Designing a Minibinder Against the Copper Chaperone PCu(A)C

The target is the copper chaperone PCu(A)C from Alphaproteobacteria, possibly one domain of it, and the binder is a minibinder of 90 residues.

Target sequence: MTARWRVDLLKWLRRSEPKEVPAASLGPLQIVKPWARSSSSEADVAGGYMTVVNDGETDRLVSVSCPAAASVDIHAIRVKGPVLEMRPMEAGLVIPPANQQILKPRGYHLLMRGLASPLTVGSKLPVTLVFETAGSVTVDFAVEAPGAVGHATLSSS

Starting binder sequence: SSPEELERELQKARKKLIKIAKKLLPDDPELVELMEKKIKVASARYMRKMLERLIDYAERFVPPTPKSKRLMREMKSLLKILKEKEKEEQ

Modelled complex:
């Protein structure tokens, strides 16, 4: 029925950004809105976030590194009954085919440990992402304030 | 290609895509108006995704006539152009 097609197109039009440019591309993968923030409670810890858009077949984010951190791990926050649990994703994070994977503060995230000092707000943080199939890419993560919930809206310079 | 040349080619593609949308959806001017607003500032990637949806519409709901077959060929030709320009944007 054309009515369902119309509804689906309208949803896509209202939710999509016509000029959004990914911060990096790696084969079929596009890294969108990479950003980071320091922990407000732990001076040597930071979180990293992004959206990975995949126009190809299934892939997997298998490792992450950053020169500013002693380690970077992939974690998930999950609800297990009345408790929130942080779980390491030891096998990496699947990037579904023809879809996207979202890393956000209350979901999947990059956990950076062993920072010498809190990240400087407004700076760029180089982070290397290694994907099982697509390979590796180094991307600048925008550093936001510790209370941020998303990447600040970019403005024209 | 230079940034100026890419932008000129994108504008040509935008005009083509708007014409295609109007031809495929003549009875839905509100939908076409929203599409036009988005297309006017669209990257090649965004236009490719929109055009793929329009091709899907045409394949499923538009009867095959000589006119609609010519339009389908135009859409597939534009899709090829947009895929090439998308690579240049990256």
């Amino acid at each position: 029925m054309t009515a369902r097609w119309r509804v689906d197109l309208l949803k896509w039009l209202r939710r999509s950004e016509p000029k959004e440019v990914p911060a990096a591309s790696l084969g079929p993968l596009q890294i969108v809105k990479p950003w980071a923030r320091s922990s407000s409670s732990e001076a040597d810890v930071a979180g990293g976030y992004m959206t990975v858009v995949n126009d190809g077949e299934t892939d997997r984010l298998v490792s992450v590194s950053c020169p500013a951190a002693a380690s970077v791990d992939i974690h998930a926050i999950r609800v297990k009954g009345p408790v929130l649990e942080m779980r390491p994703m030891e096998a990496g994070l699947v990037i579904p085919p023809a879809n996207q994977q979202i890393l956000k503060p209350r979901g999947y995230h990059l956990l950076m440990r062993g920072l010498a000092s809190p990240l400087t707000v407004g700076s760029k943080l180089p982070v290397t992402l290694v994907f099982e199939t697509a390979g590796s890419v180094t991307v600048d993560f925008a550093v936001e304030a510790p209370g941020a919930v998303g990447h600040a809206t970019l403005s024209s310079s | 290609s230079s940034p100026e040349e890419l932008e000129r080619e994108l504008q040509k593609a935008r005009k083509k895509l708007i014409k295609i949308a109007k031809k495929l959806l003549p009875d839905d001017p509100e939908l076409v108006e929203l599409m036009e607003k988005k297309i006017k500032v669209a990257s090649a990637r965004y236009m490719r995704k929109m055009l793929e949806r329009l091709i899907d519409y045409a394949e499923r709901f538009v009867p095959p006539t000589p006119k609609s077959k010519r339009l389908m060929r135009e859409m597939k030709s534009l899709l090829k152009i947009l895929k090439e320009k998308e690579k240049e944007e990256q």

Every structure and every change in binding described here is computed; none has been measured.

The first variant is p.Leu25Phe/p.Tyr46His, made on the starting design. Leu25, in a binder loop, packs against the target's Trp5. Tyr46, on the binder's third helix, lies against target residues Trp12, Ser16, Glu17 and Pro18 and hydrogen-bonds to Ser16. The variant is predicted to impair binding, so the starting design remains the best design so far. The model does not settle on a trustworthy placement for the pair, so the new contacts are unknown. Histidine is smaller and more polar than tyrosine, which may weaken the packing, but the two mutations cannot be separated here.

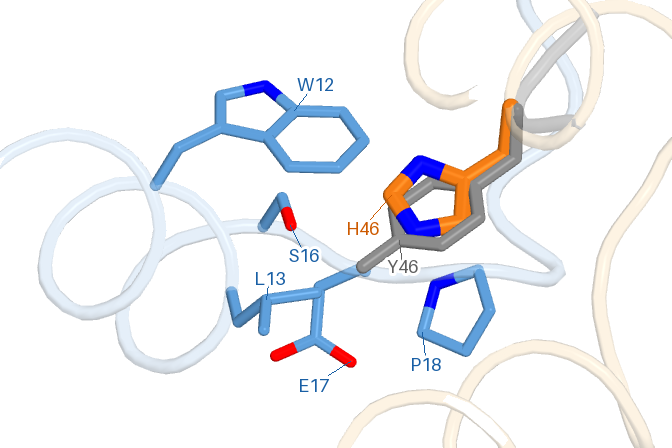
Close-up of p.Tyr46His laid onto the earlier pose, with the old side chain gray, the new one orange, and target residues Trp12, Leu13, Ser16, Glu17 and Pro18 blue. The close-ups each come from a single predicted structure, whose polar contacts are dashed; the description keeps to bonds found in a majority of the models.

Next comes p.Tyr46Leu alone, again on the starting design. The tyrosine it replaces combines an aromatic ring, set among Trp12, Glu17 and Pro18 of the target, with a hydrogen bond to the target's Ser16. The variant scores below the best design so far, which stays unchanged. Again the predicted complex is too uncertain to read contacts from. Leucine is greasy but has neither an aromatic ring nor a polar group, so it probably cannot replace both roles of the tyrosine.

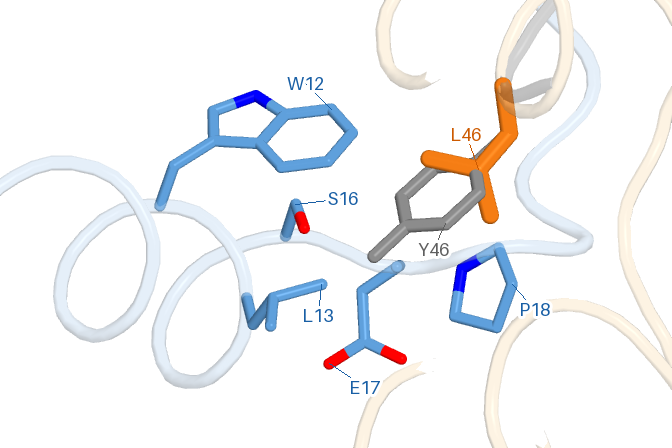
Close-up of p.Tyr46Leu laid onto the earlier pose, with target residues Trp12, Leu13, Ser16, Glu17 and Pro18.

The same position is tried with p.Tyr46Trp, which exchanges one aromatic side chain for a larger one that also carries a polar group. The starting tyrosine has the contacts already described. This time predicted binding is about level with the best design so far, and the mutation is not carried forward. Trp46 packs on the target's Trp12, Leu13 and Pro18 and keeps the hydrogen bond to Ser16. Nearby, the binder's Met50 gains contact with target Leu9 and Leu13, while Leu34 loses Leu13 and Met35 loses Leu9. An aromatic ring with hydrogen-bonding ability seems to suit this spot, and the gains and losses around it may roughly cancel.

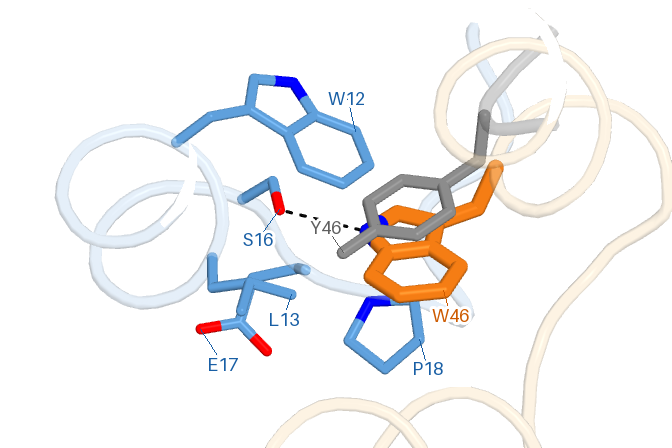
Close-up of p.Tyr46Trp, with target residues Trp12, Leu13, Ser16, Glu17 and Pro18.

The variant p.Leu31Met turns to the binder's second helix, where Leu31 packs on Leu9 and Leu10 of the target. It scores about the same as the best design so far, and Leu31 is retained. Met31 holds both leucines and also reaches the target's Arg6. Elsewhere, the binder's Asp28 no longer packs on Arg6, Met35 leaves Leu9, and the backbone of Arg53 loses its hydrogen bond to Trp5. Both side chains are hydrophobic and of similar size, which fits the small overall effect.

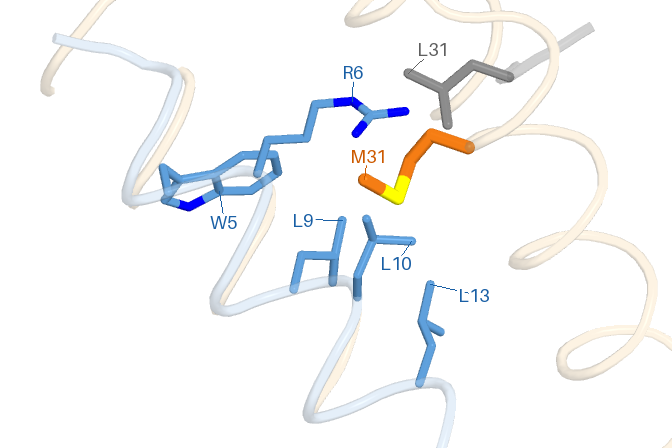
Close-up of p.Leu31Met, with target residues Trp5, Arg6, Leu9, Leu10 and Leu13.

In p.Arg48Lys, one positively charged side chain replaces another on the third helix. Arg48 has no steady contact with the target in the starting design. The mutation leaves predicted binding essentially unchanged and is not kept. Lys48 makes no steady contact either. With the charge conserved and nothing touched before or after, there is little reason to expect a shift.

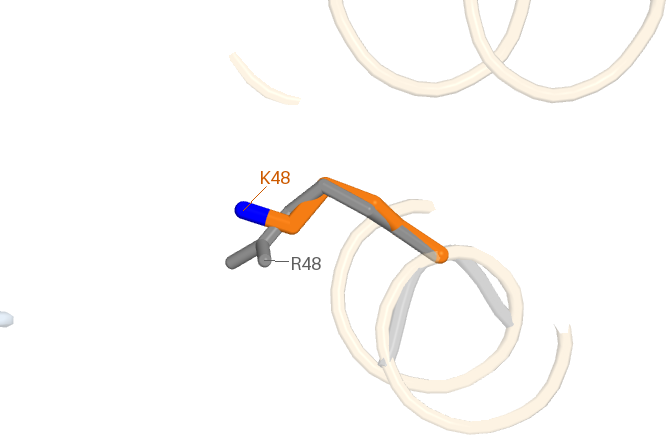
Close-up of p.Arg48Lys with the old binder laid onto the new pose; no target residue is close enough to be drawn.

The variant p.Arg45Val/p.Tyr57Phe changes two residues of the third helix. Arg45 packs on the target's Gln30 and hydrogen-bonds to it, while Tyr57 packs on Thr2 and Trp5. The pair is predicted to improve binding and becomes the best design so far. Val45 now packs on the target's Pro22, and Phe57 keeps both of its predecessor's contacts. Other binder residues gain too: Ser43 hydrogen-bonds to the backbone of Glu20, Lys49 packs on Asp55, and Glu89 packs on Val21. A small hydrophobic side chain is a reasonable match for a proline, and phenylalanine keeps the aromatic ring, but the prediction does not show how much each mutation contributes.

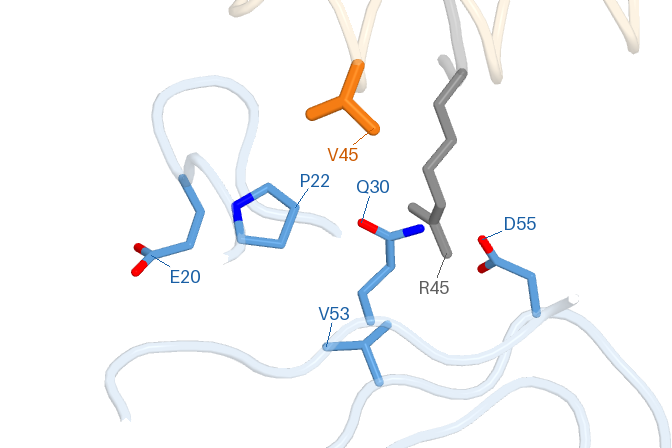
Close-up of p.Arg45Val, with target residues Glu20, Pro22, Gln30, Val53 and Asp55.

On this new background, p.Arg53Tyr alters a third-helix residue whose side chain packs on the target's Trp12 and whose backbone hydrogen-bonds to Trp5. Predicted binding is worse, and Arg53 is kept. Tyr53 actually touches more of the target, packing on Asp8, Leu9 and Trp12 while preserving the backbone bond. However, the whole binder shifts. Its Leu31 gains Trp5, but Lys38 loses Pro18 and its hydrogen bond to the backbone of Ser16, and Val41 loses Lys19. The bulky aromatic ring may buy its own contacts at the expense of others.

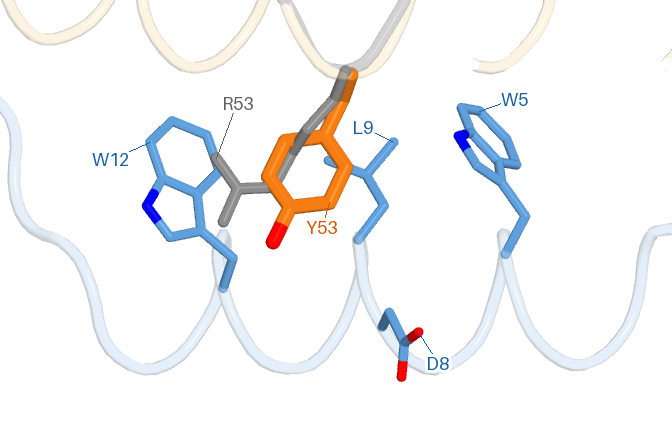
Close-up of p.Arg53Tyr with the old binder laid onto the new pose, with target residues Trp5, Asp8, Leu9 and Trp12.

The variant p.Asp28Leu/p.Tyr46Asp touches two separate places. Asp28, in a loop, forms a salt bridge with the target's Arg6, and Tyr46 sits against Trp12, Ser16, Glu17 and Pro18. The variant scores far below the best design so far and is dropped. No reliable arrangement emerges for either new residue. Leucine cannot pair with the charge of Arg6, and an aspartate at position 46 would bring negative charge towards the target's Glu17. Either change could hurt, and the result does not say which matters more.

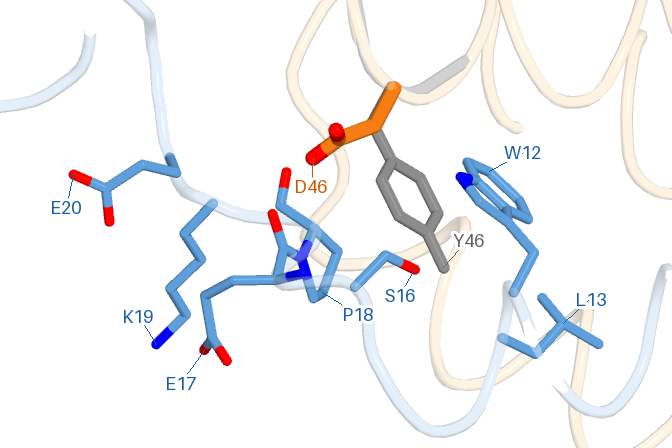
Close-up of p.Tyr46Asp laid onto the earlier pose, with target residues Trp12, Leu13, Ser16, Glu17, Pro18, Lys19 and Glu20.

A lone loop mutation follows, p.Leu25Val, which shortens the side chain that packs on the target's Trp5. Predicted binding hardly moves, and Leu25 stays in the design. Val25 no longer holds a steady contact with the target, probably because it is smaller. Met35 also loses Leu9, Lys49 loses its packing on Asp55, and the backbone of Arg53 loses its bond to Trp5. Why these losses cost so little is not clear from the contacts.

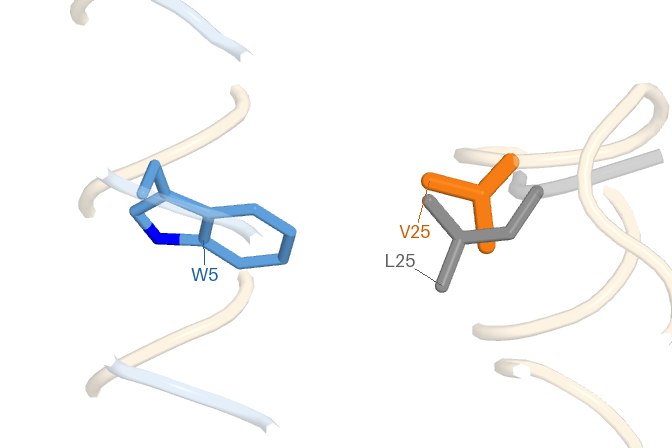
Close-up of p.Leu25Val, with target residue Trp5.

With p.Lys49Arg, one positive side chain on the third helix gives way to another. Lys49 packs on the target's Trp12, Gln30 and Asp55 and forms a salt bridge with Asp55. The variant is predicted to improve binding, and Arg49 is carried forward in the new best design so far. It keeps the salt bridge and the packing on Trp12 and Gln30, and adds a hydrogen bond to Gln30. Arginine is larger and has more hydrogen-bonding groups than lysine, which probably lets it serve both polar partners.

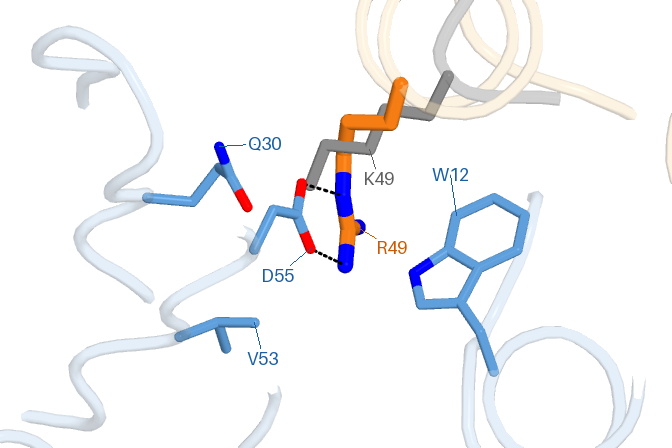
Close-up of p.Lys49Arg, with target residues Trp12, Gln30, Val53 and Asp55.

The variant p.Arg53Pro/p.Phe61Met again takes in two third-helix positions. In the current best design so far, Arg53 packs on the target's Trp12 and forms a salt bridge with Asp55, while Phe61 packs on Thr2 and Trp5. Predicted binding falls far below that design, which is left as it was. The model gives no dependable view of the new interface. Proline carries no charge and tends to disrupt helices, so it is a plausible source of trouble, but the loss of an aromatic ring at position 61 may also contribute.

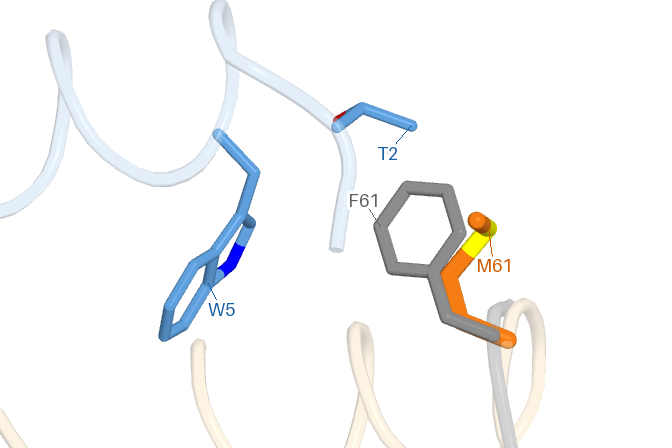
Close-up of p.Phe61Met laid onto the earlier pose, with target residues Thr2 and Trp5.

In p.Ala42Leu, a small loop residue that only grazes the target's Pro18 is replaced by a larger hydrophobic one. The variant scores far below the best design so far, and Ala42 remains. Where Leu42 would sit cannot be read with any confidence. Its extra bulk may be hard to fit so close to the target, though this is only an inference from size.

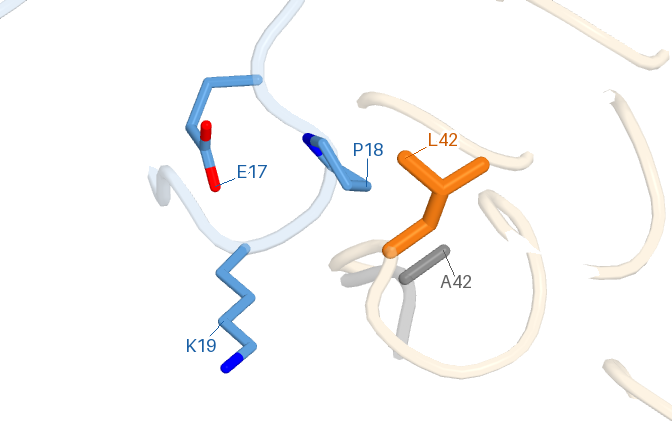
Close-up of p.Ala42Leu laid onto the earlier pose, with target residues Glu17, Pro18 and Lys19.

The variant p.Leu54Arg/p.Phe57Val changes two third-helix residues that both pack on the target's Trp5. It is predicted to impair binding severely, and neither mutation is kept. The predicted pose is again unreliable. Arginine would put a charge where a hydrophobic side chain meets a tryptophan, and valine gives up both size and aromaticity. Both changes would be expected to weaken the grip on Trp5, but their separate shares are unknown.

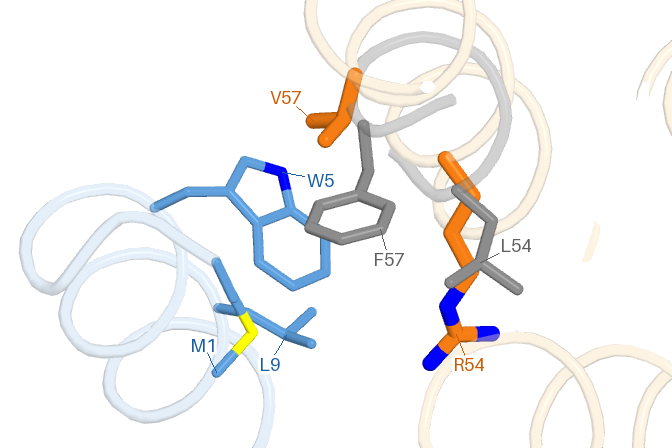
Close-up of p.Phe57Val and p.Leu54Arg laid onto the earlier pose, with target residues Met1, Trp5 and Leu9.

Position 48 returns with p.Arg48Leu. In the current best design so far, Arg48 comes only marginally close to the target's Ser25 and Gln30. The mutation is predicted to be strongly harmful, and the arginine stays. No trustworthy contacts can be assigned to Leu48. Trading a charged side chain for a hydrophobic one beside two polar target residues may be unfavorable, but such slight contacts do not explain so large a drop.

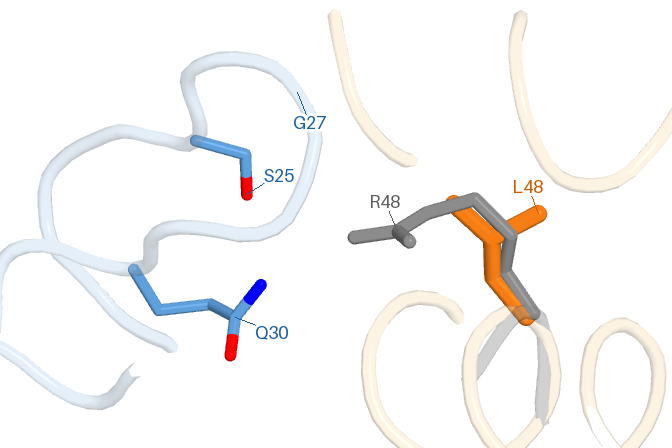
Close-up of p.Arg48Leu laid onto the earlier pose, with target residues Ser25, Gly27 and Gln30.

On the fourth helix, p.Glu89Phe replaces a charged residue that packs on the target's Val21. The variant scores below the best design so far, so Glu89 is retained. Despite its size and greasiness, Phe89 has only marginal contact with Val21, and the neighboring Gln90 of the binder loses its hydrogen bond to the target's Ser25. The loss of these contacts may account for the result.

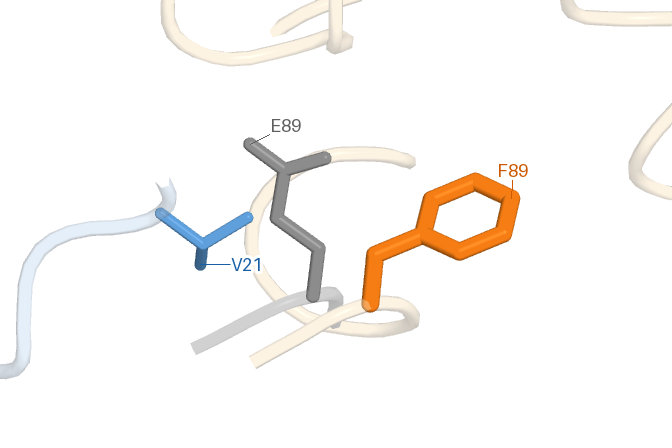
Close-up of p.Glu89Phe, with target residue Val21.

The variant p.Leu34Gln puts a polar side chain on the second helix in place of a leucine that packs on the target's Leu13. It is predicted to improve binding and becomes the best design so far. Gln34 makes only slight contact with Leu10 and Leu13, so the gain does not come from visible packing. A polar side chain may be more comfortable if this position is partly exposed to water, but the contacts themselves leave the improvement unexplained.

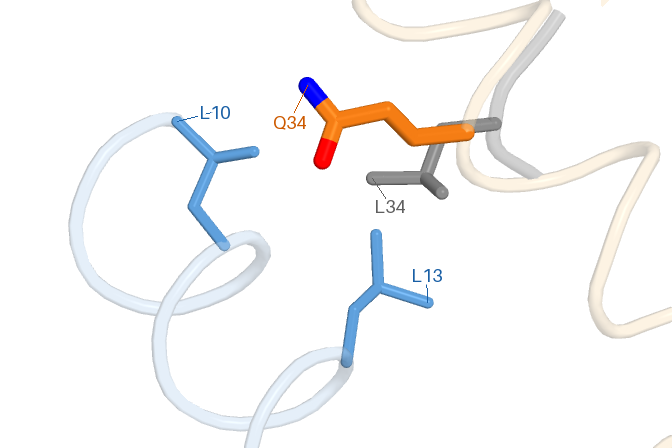
Close-up of p.Leu34Gln, with target residues Leu10 and Leu13.

Finally, p.Thr65Ser trims a loop residue that has no steady contact with the target. Predicted binding is about the same, and Thr65 is kept. Ser65 makes no steady contact either. The two side chains are both small and polar, in keeping with the flat result.

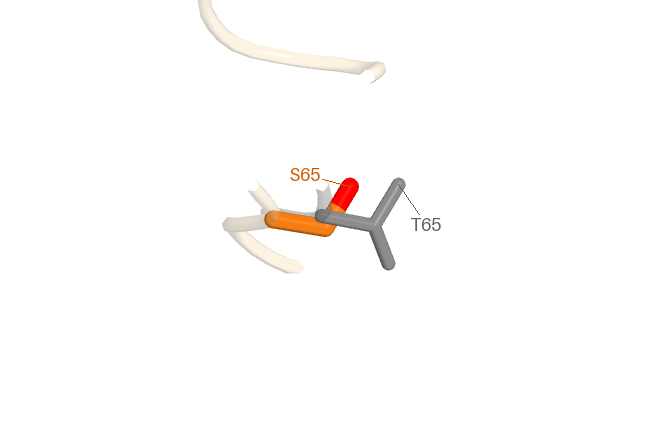
Close-up of p.Thr65Ser; no target residue is close enough to be drawn.

The best design overall is therefore the one carrying p.Leu34Gln/p.Arg45Val/p.Lys49Arg/p.Tyr57Phe, and it is predicted to bind far better than the starting design.

Final binder sequence: SSPEELERELQKARKKLIKIAKKLLPDDPELVEQMEKKIKVASAVYMRRMLERLIDFAERFVPPTPKSKRLMREMKSLLKILKEKEKEEQ

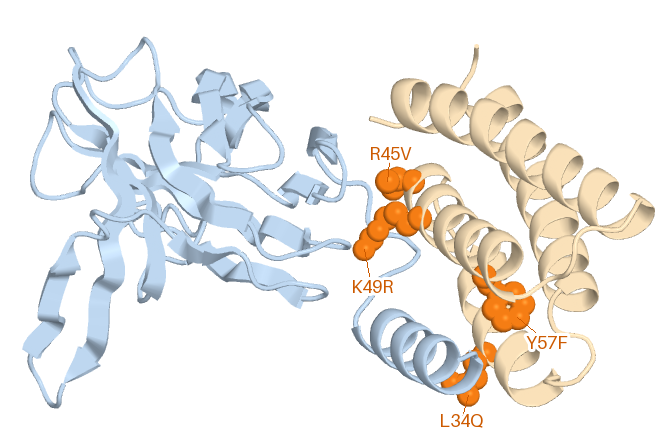
The whole final complex, with the target pale blue, the binder pale orange, and the side chains that differ from the start shown as orange spheres.

Taken together, the predictions favor a binder whose third helix offers aromatic and hydrophobic side chains to the target's Trp5 and Trp12. Phe57, Phe61 and Leu54 gather around Trp5, and Met50 packs on Trp12. Changes at 54, 57 and 61 that reduce this character appear only in variants that fare far worse, though always in pairs. Position 46 wants an aromatic side chain that can also hydrogen-bond to Ser16: tyrosine and tryptophan score alike, while leucine scores lower. On the second helix, Leu31 and Met35 supply hydrophobic contact with the target's Leu9, and methionine is tolerated at 31.

Charge matters around this core. Arg49 pairs with the target's Asp55 and is favored over lysine, although its hydrogen bond to Gln30 is absent from the final pose. Asp28 pairs with Arg6, and Arg53 is favored over tyrosine. Val45 against Pro22 looks suitable, but it was only tested alongside Phe57. Near the target's Ser25, Glu86 and Gln90 add hydrogen bonds, and Glu89 is preferred to phenylalanine.

The predictions advise against a large side chain at 42, a hydrophobic one at 48, where lysine is tolerated, and proline at 53, with the caveat that proline was tried only with a second mutation. They also show that more contact is not always better: Tyr53 touches more of the target and scores worse, while Gln34 touches less and scores better.